# Mutational analysis of a minibinder against a *Thiohalorhabdus denitrificans* protein

The starting design is a helical minibinder of 77 residues that rests its first two helices against a nucleotidyltransferase domain-containing protein from *Thiohalorhabdus denitrificans*. None of the binders described here has been made or tested; all structures and binding effects are predictions.

Starting design: MSGFEEELEELFDIAMDLLEELKKRGGSREFAKAFKRFYFEFYFDYKEVQNEEDAREVARLFRKSLKSMVMKALKSS

Target: MVRTIASSPGQPIPERVQEVALLAAAAVREELGPGARVVWFGSWPRGQARPRSDLDLGVERDPAISPGELAKARERLEDLPTLYSVDLVDLGEAGPTLREEVEREGMAL

Co-folded model of the target and the binder:
Amino acid sequence: MVRTIASSPGQPIPERVQEVALLAAAAVREELGPGARVVWFGSWPRGQARPRSDLDLGVERDPAISPGELAKARERLEDLPTLYSVDLVDLGEAGPTLREEVEREGMAL
Amino acid sequence: MSGFEEELEELFDIAMDLLEELKKRGGSREFAKAFKRFYFEFYFDYKEVQNEEDAREVARLFRKSLKSMVMKALKSS
């Protein structure tokens, strides 16, 4: 079950990092369309992030994301005016371990 | 290396303040891209620093590089 960031405003994640995650999700949807499902996972939602930790985003969409589309979404993320690095993983290509992590600890954006 | 790591976190905070200023003046995208590339390479190249004197020198170079990145961003904007 995946939490949403909007439903948990009092989480220990710093507001500035939450803003980056939302900006990044919007950038992904700008490239891939509003139907793209974006999930924040990894150290920040797990509560184990350091102040300068990267953000890990997963994305999935029907129809499947092409390699070219994924590359453009990653390029758009690199152009964001933030000092945090944002990694993007295609969840449609993810193995079972990653999918389980996202279901357990992910936060819908 | 705890002192070095703390220094890097302080410099990251300073860089974030500079980014906010550059959003007002232009050049924030160029600065952010340069900073992310520099920070990644810098961290890997210097993570094995073994003593406090070397850590202080690395921090000094980082501050100098940060200033240079800001100046370049302002000239390009």

The interface centres on a target loop running from Leu80 to Tyr84. Binder residues Phe12, Met16, Leu19, Phe31, Phe35 and Lys36 gather around its Leu83, while Lys23 and Ala32 meet its Pro81. The binder also reaches charged target residues: Met16 lies against Arg16, Phe12 and Tyr39 contact Arg52, and Lys33 forms a salt bridge with Asp79. Each mutant is made from, and compared with, the best design so far, called the parent.

## 1. Glu9→His

Glu9, on binder helix 1, only grazes target Pro51 and Arg52. Replacing it with histidine gives a large predicted loss, and the parent is kept. The mutant cannot be placed on the target with confidence. Losing a negative charge near Arg52 may contribute, although such light contacts hardly explain the size of the effect.

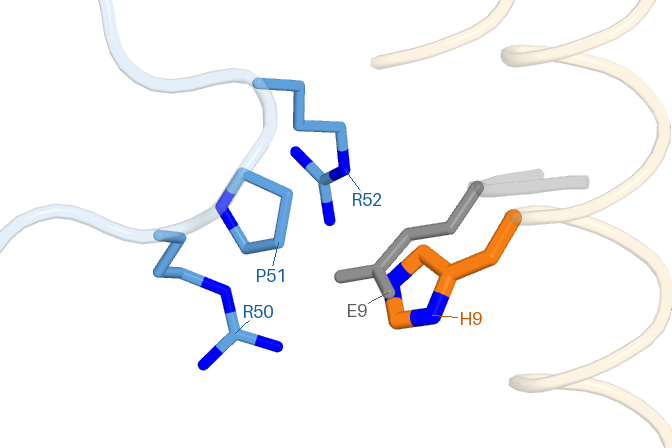
Glu9→His laid onto the parent's pose, with the old side chain in gray, the new one in orange, and target Arg50, Pro51 and Arg52 in blue. These views use one predicted model apiece and draw its polar contacts as dashes; some don't hold up in repeat predictions, and the text doesn't count them.

## 2. Ala32→Ile

Ala32, on binder helix 2, sits against target Pro81. Isoleucine here brings a large predicted loss and is not retained. No reliable binding pose emerges, possibly because a bulky, branched side chain does not fit where a methyl group meets the proline ring.

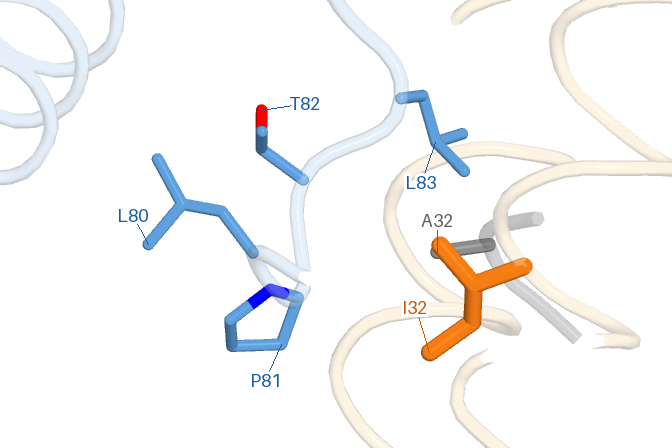
Ala32→Ile laid onto the parent's pose, beside target Leu80, Pro81, Thr82 and Leu83.

## 3. Glu5→Gln, Lys36→Leu and Tyr43→His

Binder Lys36 hydrogen-bonds to the backbone of target Glu78 and Thr82 and lies against Leu83, whereas Glu5 and Tyr43 have no consistent target contact in this parent. Together the mutations cause a large predicted loss, so the parent stands. The mutant's placement is uncertain. Leucine cannot donate lysine's hydrogen bonds to backbone carbonyls, which makes position 36 a plausible cause, but its effect is not isolated.

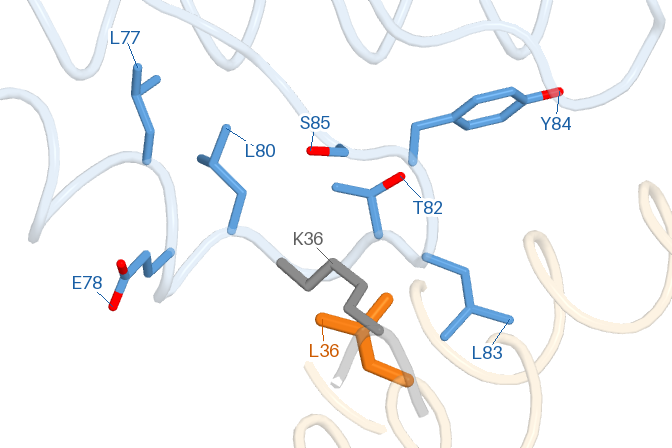
Lys36→Leu with nearby target residues, including Glu78, Leu80, Thr82 and Leu83.

## 4. Glu9→Asn, Met16→Glu and Arg63→Lys

In the parent, Glu9 brushes target Pro51 and Arg52, Met16 contacts target Arg16 and Leu83, and Arg63 on helix 3 has no stable contact with the target. The combination yields a predicted gain and becomes the parent.

Asn9 now rests on Pro51 and hydrogen-bonds to Arg52. Binder Glu16 forms a salt bridge with target Arg16, hydrogen-bonds to Thr82 and the Leu83 backbone, and contacts Tyr84. Its carboxylate appears to satisfy polar groups that methionine could only cover, though no single mutation can be credited. Elsewhere, binder Phe31 and Phe35 lose contact with Leu83, and binder Arg29 reaches Asp79. Binder Glu20 comes against target Arg16, close to the like charge of target Glu19.

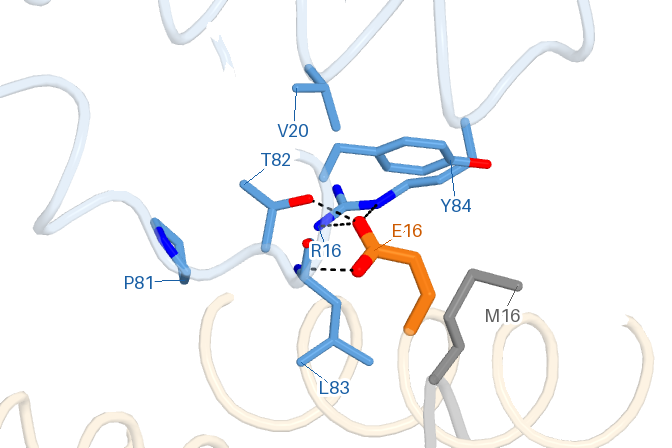
Met16→Glu among target Arg16, Thr82, Leu83 and Tyr84.

## 5. Ala15→Glu

Ala15, on binder helix 1, makes marginal contact with target Leu83. A large predicted loss follows the change to glutamate, and alanine stays. The mutant has no dependable pose. The likely difficulty is that a longer, charged side chain must shed water to sit beside the hydrophobic leucine.

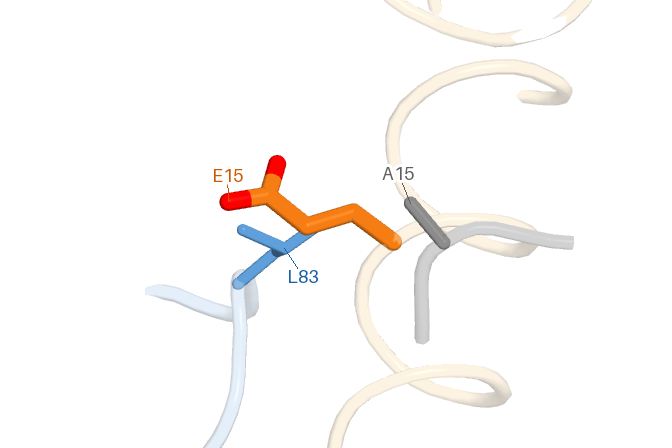
Ala15→Glu laid onto the parent's pose, next to target Leu83.

## 6. Asn9→Ala

Binder Asn9 touches target Pro51 and hydrogen-bonds to Arg52. Trimming it to alanine produces a large predicted loss, leaving the parent unchanged. The complex is no longer modelled with confidence. Alanine has neither the reach nor the amide of asparagine, which suggests that these contacts help to position helix 1.

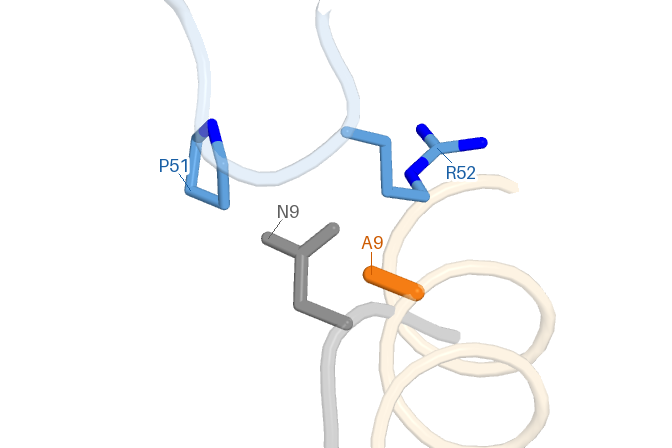
Asn9→Ala beside target Pro51 and Arg52.

## 7. Lys33→Leu

Binder Lys33, salt-bridged to target Asp79 in the starting design, only skims that residue in the current parent. The leucine mutant shows a large predicted loss and is set aside. Its position on the target is unresolved. Lysine may offer a longer-range attraction to target Glu78 and Asp79, but its direct contact does not account for the result.

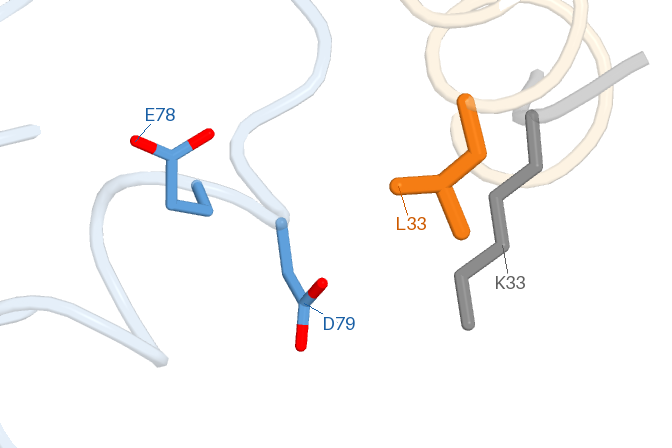
Lys33→Leu near target Glu78 and Asp79.

## 8. Leu19→Glu

Leu19, on binder helix 1, nestles against target Pro81, Thr82 and Leu83. With glutamate in its place, the predicted loss is large, and leucine is kept. No convincing pose is found. The mutation probably removes hydrophobic packing and partly buries a charge against the central loop.

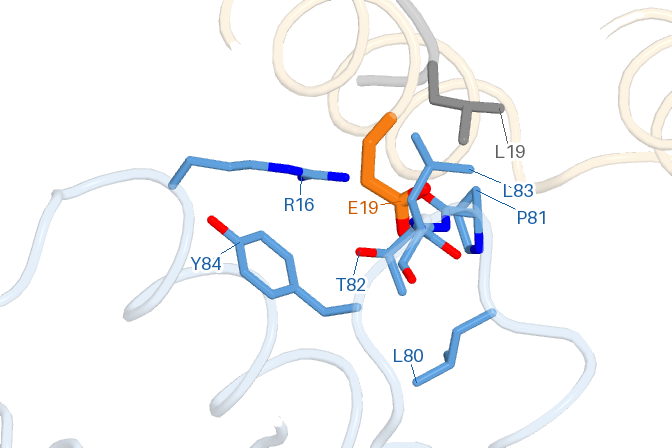
Leu19→Glu laid onto the parent's pose, with target Arg16 and the loop from Leu80 to Tyr84.

## 9. Glu20→Ala

Binder Glu20 lies against target Arg16 and near target Glu19. Alanine gives a predicted gain and is carried forward. Ala20 still contacts Arg16, but the close pairing of negative charges is gone. Relief of that repulsion is the probable reason: a position beside an arginine need not favor an acid when another acid is nearby.

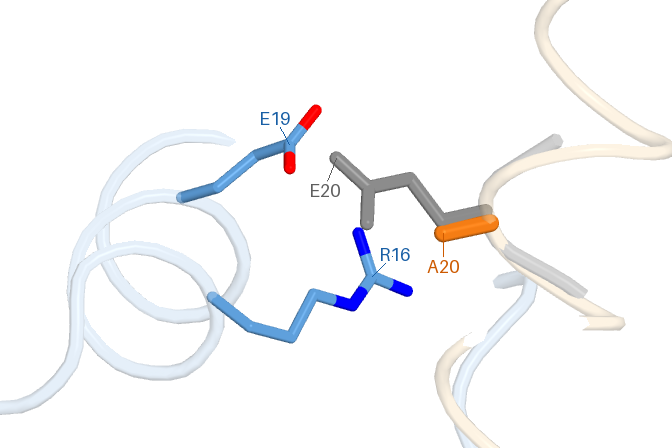
Glu20→Ala opposite target Arg16 and Glu19.

## 10. Ser68→Ala

Ser68, on binder helix 3, has no persistent contact with the target. Changing it to alanine leaves the prediction essentially unchanged, and the parent keeps serine. Ala68 makes no regular contact either, consistent with a small substitution outside the interface.

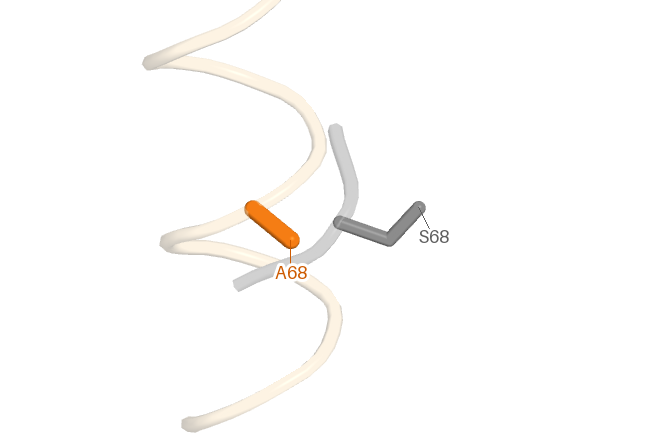
Ser68→Ala, with no target residue close enough to be drawn.

## 11. Phe12→Asp, Glu16→Gln and Lys36→Val

Binder Phe12 contacts target Arg52, Leu83 and Tyr84. Binder Glu16 pairs with target Arg16 and hydrogen-bonds to Thr82 and the Leu83 backbone, while binder Lys36 bonds to the backbone of Glu78, Leu80 and Thr82. Mutating all three leads to a large predicted loss, and none of the changes is adopted.

The mutant lacks a trustworthy pose. Aspartate removes an aromatic surface, glutamine removes the charge of the salt bridge, and valine has no side-chain hydrogen-bond donor. Any of these could be responsible.

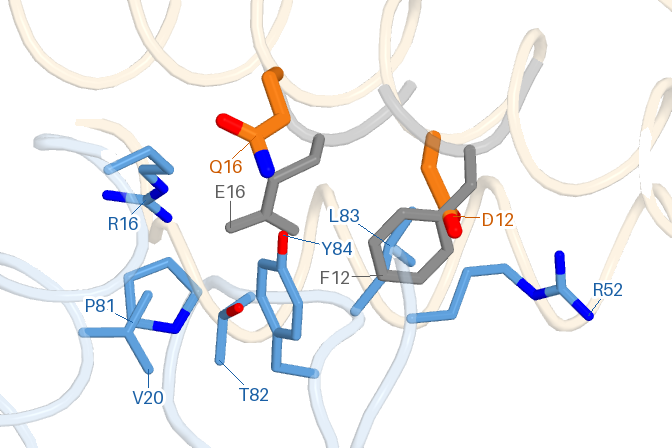
Glu16→Gln and Phe12→Asp laid onto the parent's pose, with target Arg16, Arg52, Thr82, Leu83 and Tyr84.

## 12. Ala15→Phe, Ala20→Tyr and Tyr43→Pro

Binder Ala15 and Tyr43 lightly touch target Leu83 and Arg52, respectively, and binder Ala20 meets target Arg16. The result is a large predicted loss, so the parent remains.

Phe15 packs against Leu83, Tyr20 contacts target Arg16 and Glu19, and binder Lys33 settles against Asp79, while Pro43 has no lasting target contact. The added contacts do not explain the loss. Proline may disrupt helix 2, since it lacks a backbone amide hydrogen, or the new aromatic rings may crowd the interface; this mutant does not separate those possibilities.

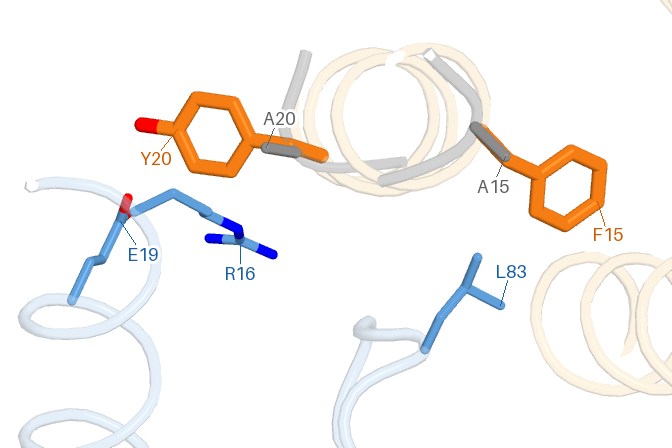
Ala20→Tyr and Ala15→Phe with target Arg16, Glu19 and Leu83.

## 13. Asn9→Tyr

Tyrosine replaces the binder asparagine that rests on target Pro51 and hydrogen-bonds to Arg52. This causes a large predicted loss, and Asn9 is retained. Tyr9 lies against Arg52 and makes a backbone hydrogen bond to it, but the Pro51 contact disappears. Arg52 also loses two interactions present in this parent, a salt bridge with binder Glu5 and packing with binder Leu8. The ring seems to disturb an arrangement that a compact amide supports.

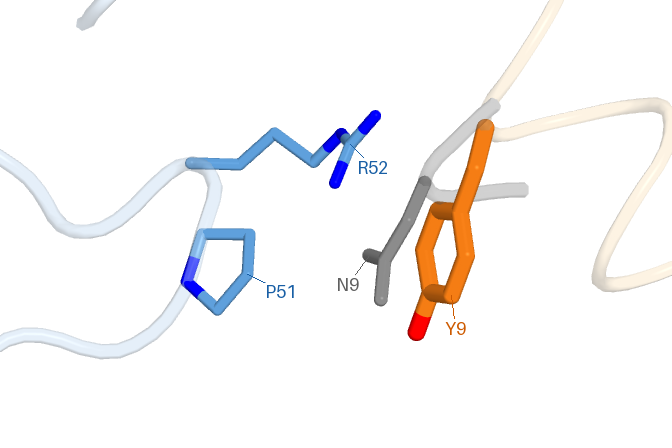
Asn9→Tyr beside target Pro51 and Arg52.

## 14. Glu5→Asn

Glu5, early in binder helix 1, forms a salt bridge with target Arg52. Asparagine brings a predicted loss and is not carried forward. Shorter and uncharged, Asn5 scarcely reaches the arginine, so the missing salt bridge is the likely cause.

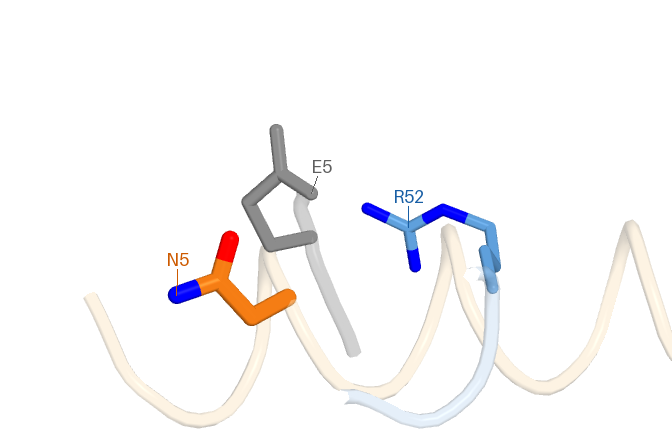
Glu5→Asn near target Arg52.

## 15. Asn9→Val, Glu16→Gln and Phe40→Ile

Binder Asn9 engages target Pro51 and Arg52, binder Glu16 links target Arg16 with the central loop, and binder Phe40 has a glancing contact with Leu83. The predicted loss for this mutant is large, and the parent is kept. It cannot be positioned reliably. Valine lacks the amide that appears useful at position 9, and glutamine cannot form a salt bridge, but neither their shares nor that of Ile40 can be determined.

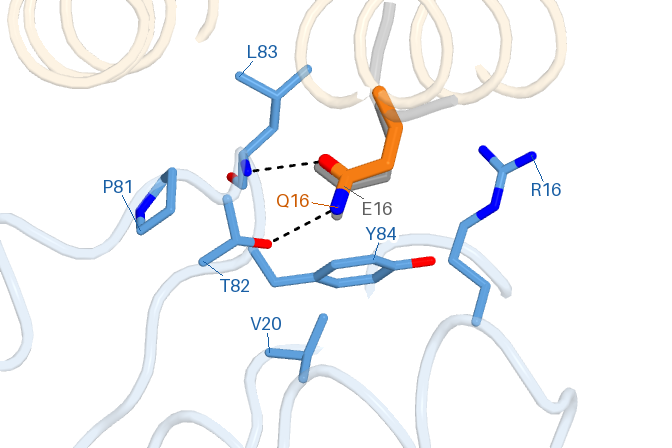
Glu16→Gln among target Arg16, Thr82, Leu83 and Tyr84.

## 16. Val49→Ala

Val49 lies in a binder loop and makes no sustained contact with the target. Shortening it to alanine results in a predicted gain, and the mutant becomes the parent. Ala49 does not engage the target either, so the contacts offer no explanation. An indirect effect on how the loop sets the helices is possible.

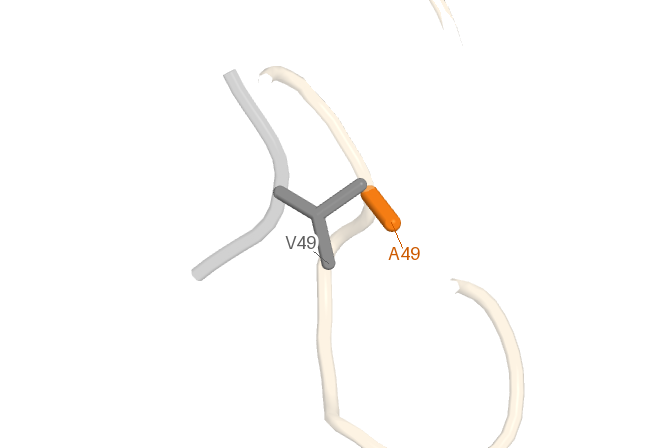
Val49→Ala, with no target residue near enough to be shown.

## Final design and what the predictions favor

The best design carries Glu9→Asn, Met16→Glu, Glu20→Ala, Val49→Ala and Arg63→Lys. It shows a large predicted gain over the starting design, and its interface is modelled with confidence.

Final design: MSGFEEELNELFDIAEDLLAELKKRGGSREFAKAFKRFYFEFYFDYKEAQNEEDAREVARLFKKSLKSMVMKALKSS

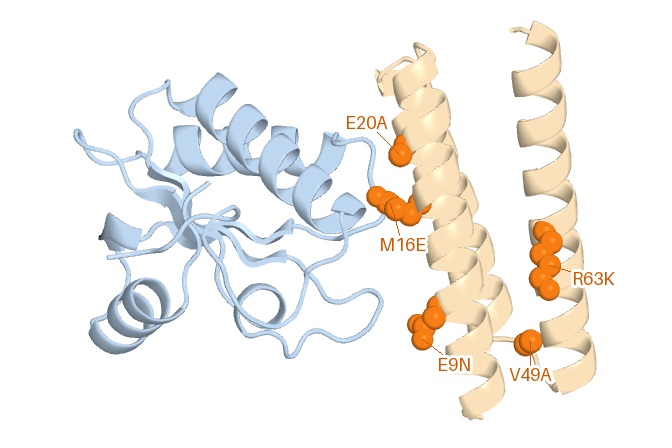
The final complex, with the target in pale blue, the binder in pale orange, and side chains that differ from the starting design as orange spheres.

The predictions favor a binder that covers the target's Pro81 and Leu83 with nonpolar surface. Binder Phe12, Leu19 and Tyr39 surround Leu83, while Leu19, Lys23 and Ala32 meet Pro81. Single mutations support a hydrophobic side chain at binder position 19 and a small one at position 32.

Around this patch, the predictions favor closely matched polar groups. Target Arg52 is best served by an acid at binder position 5 and a compact amide at position 9. Binder Glu16 joins target Arg16 to the central loop, and the long amine-bearing side chain of binder Lys36 hydrogen-bonds to the target backbone. The case for these last two rests on modelled contacts and combined mutations only. At binder position 20, near target Glu19, a small neutral residue is preferred to an acid.

The changes to avoid, on these predictions, are acids at binder positions 15 and 19, branched bulk at 32, a ring or alanine at 9, and leucine in place of Lys33. Proline within helix 2 is also suspect, although it is never examined alone.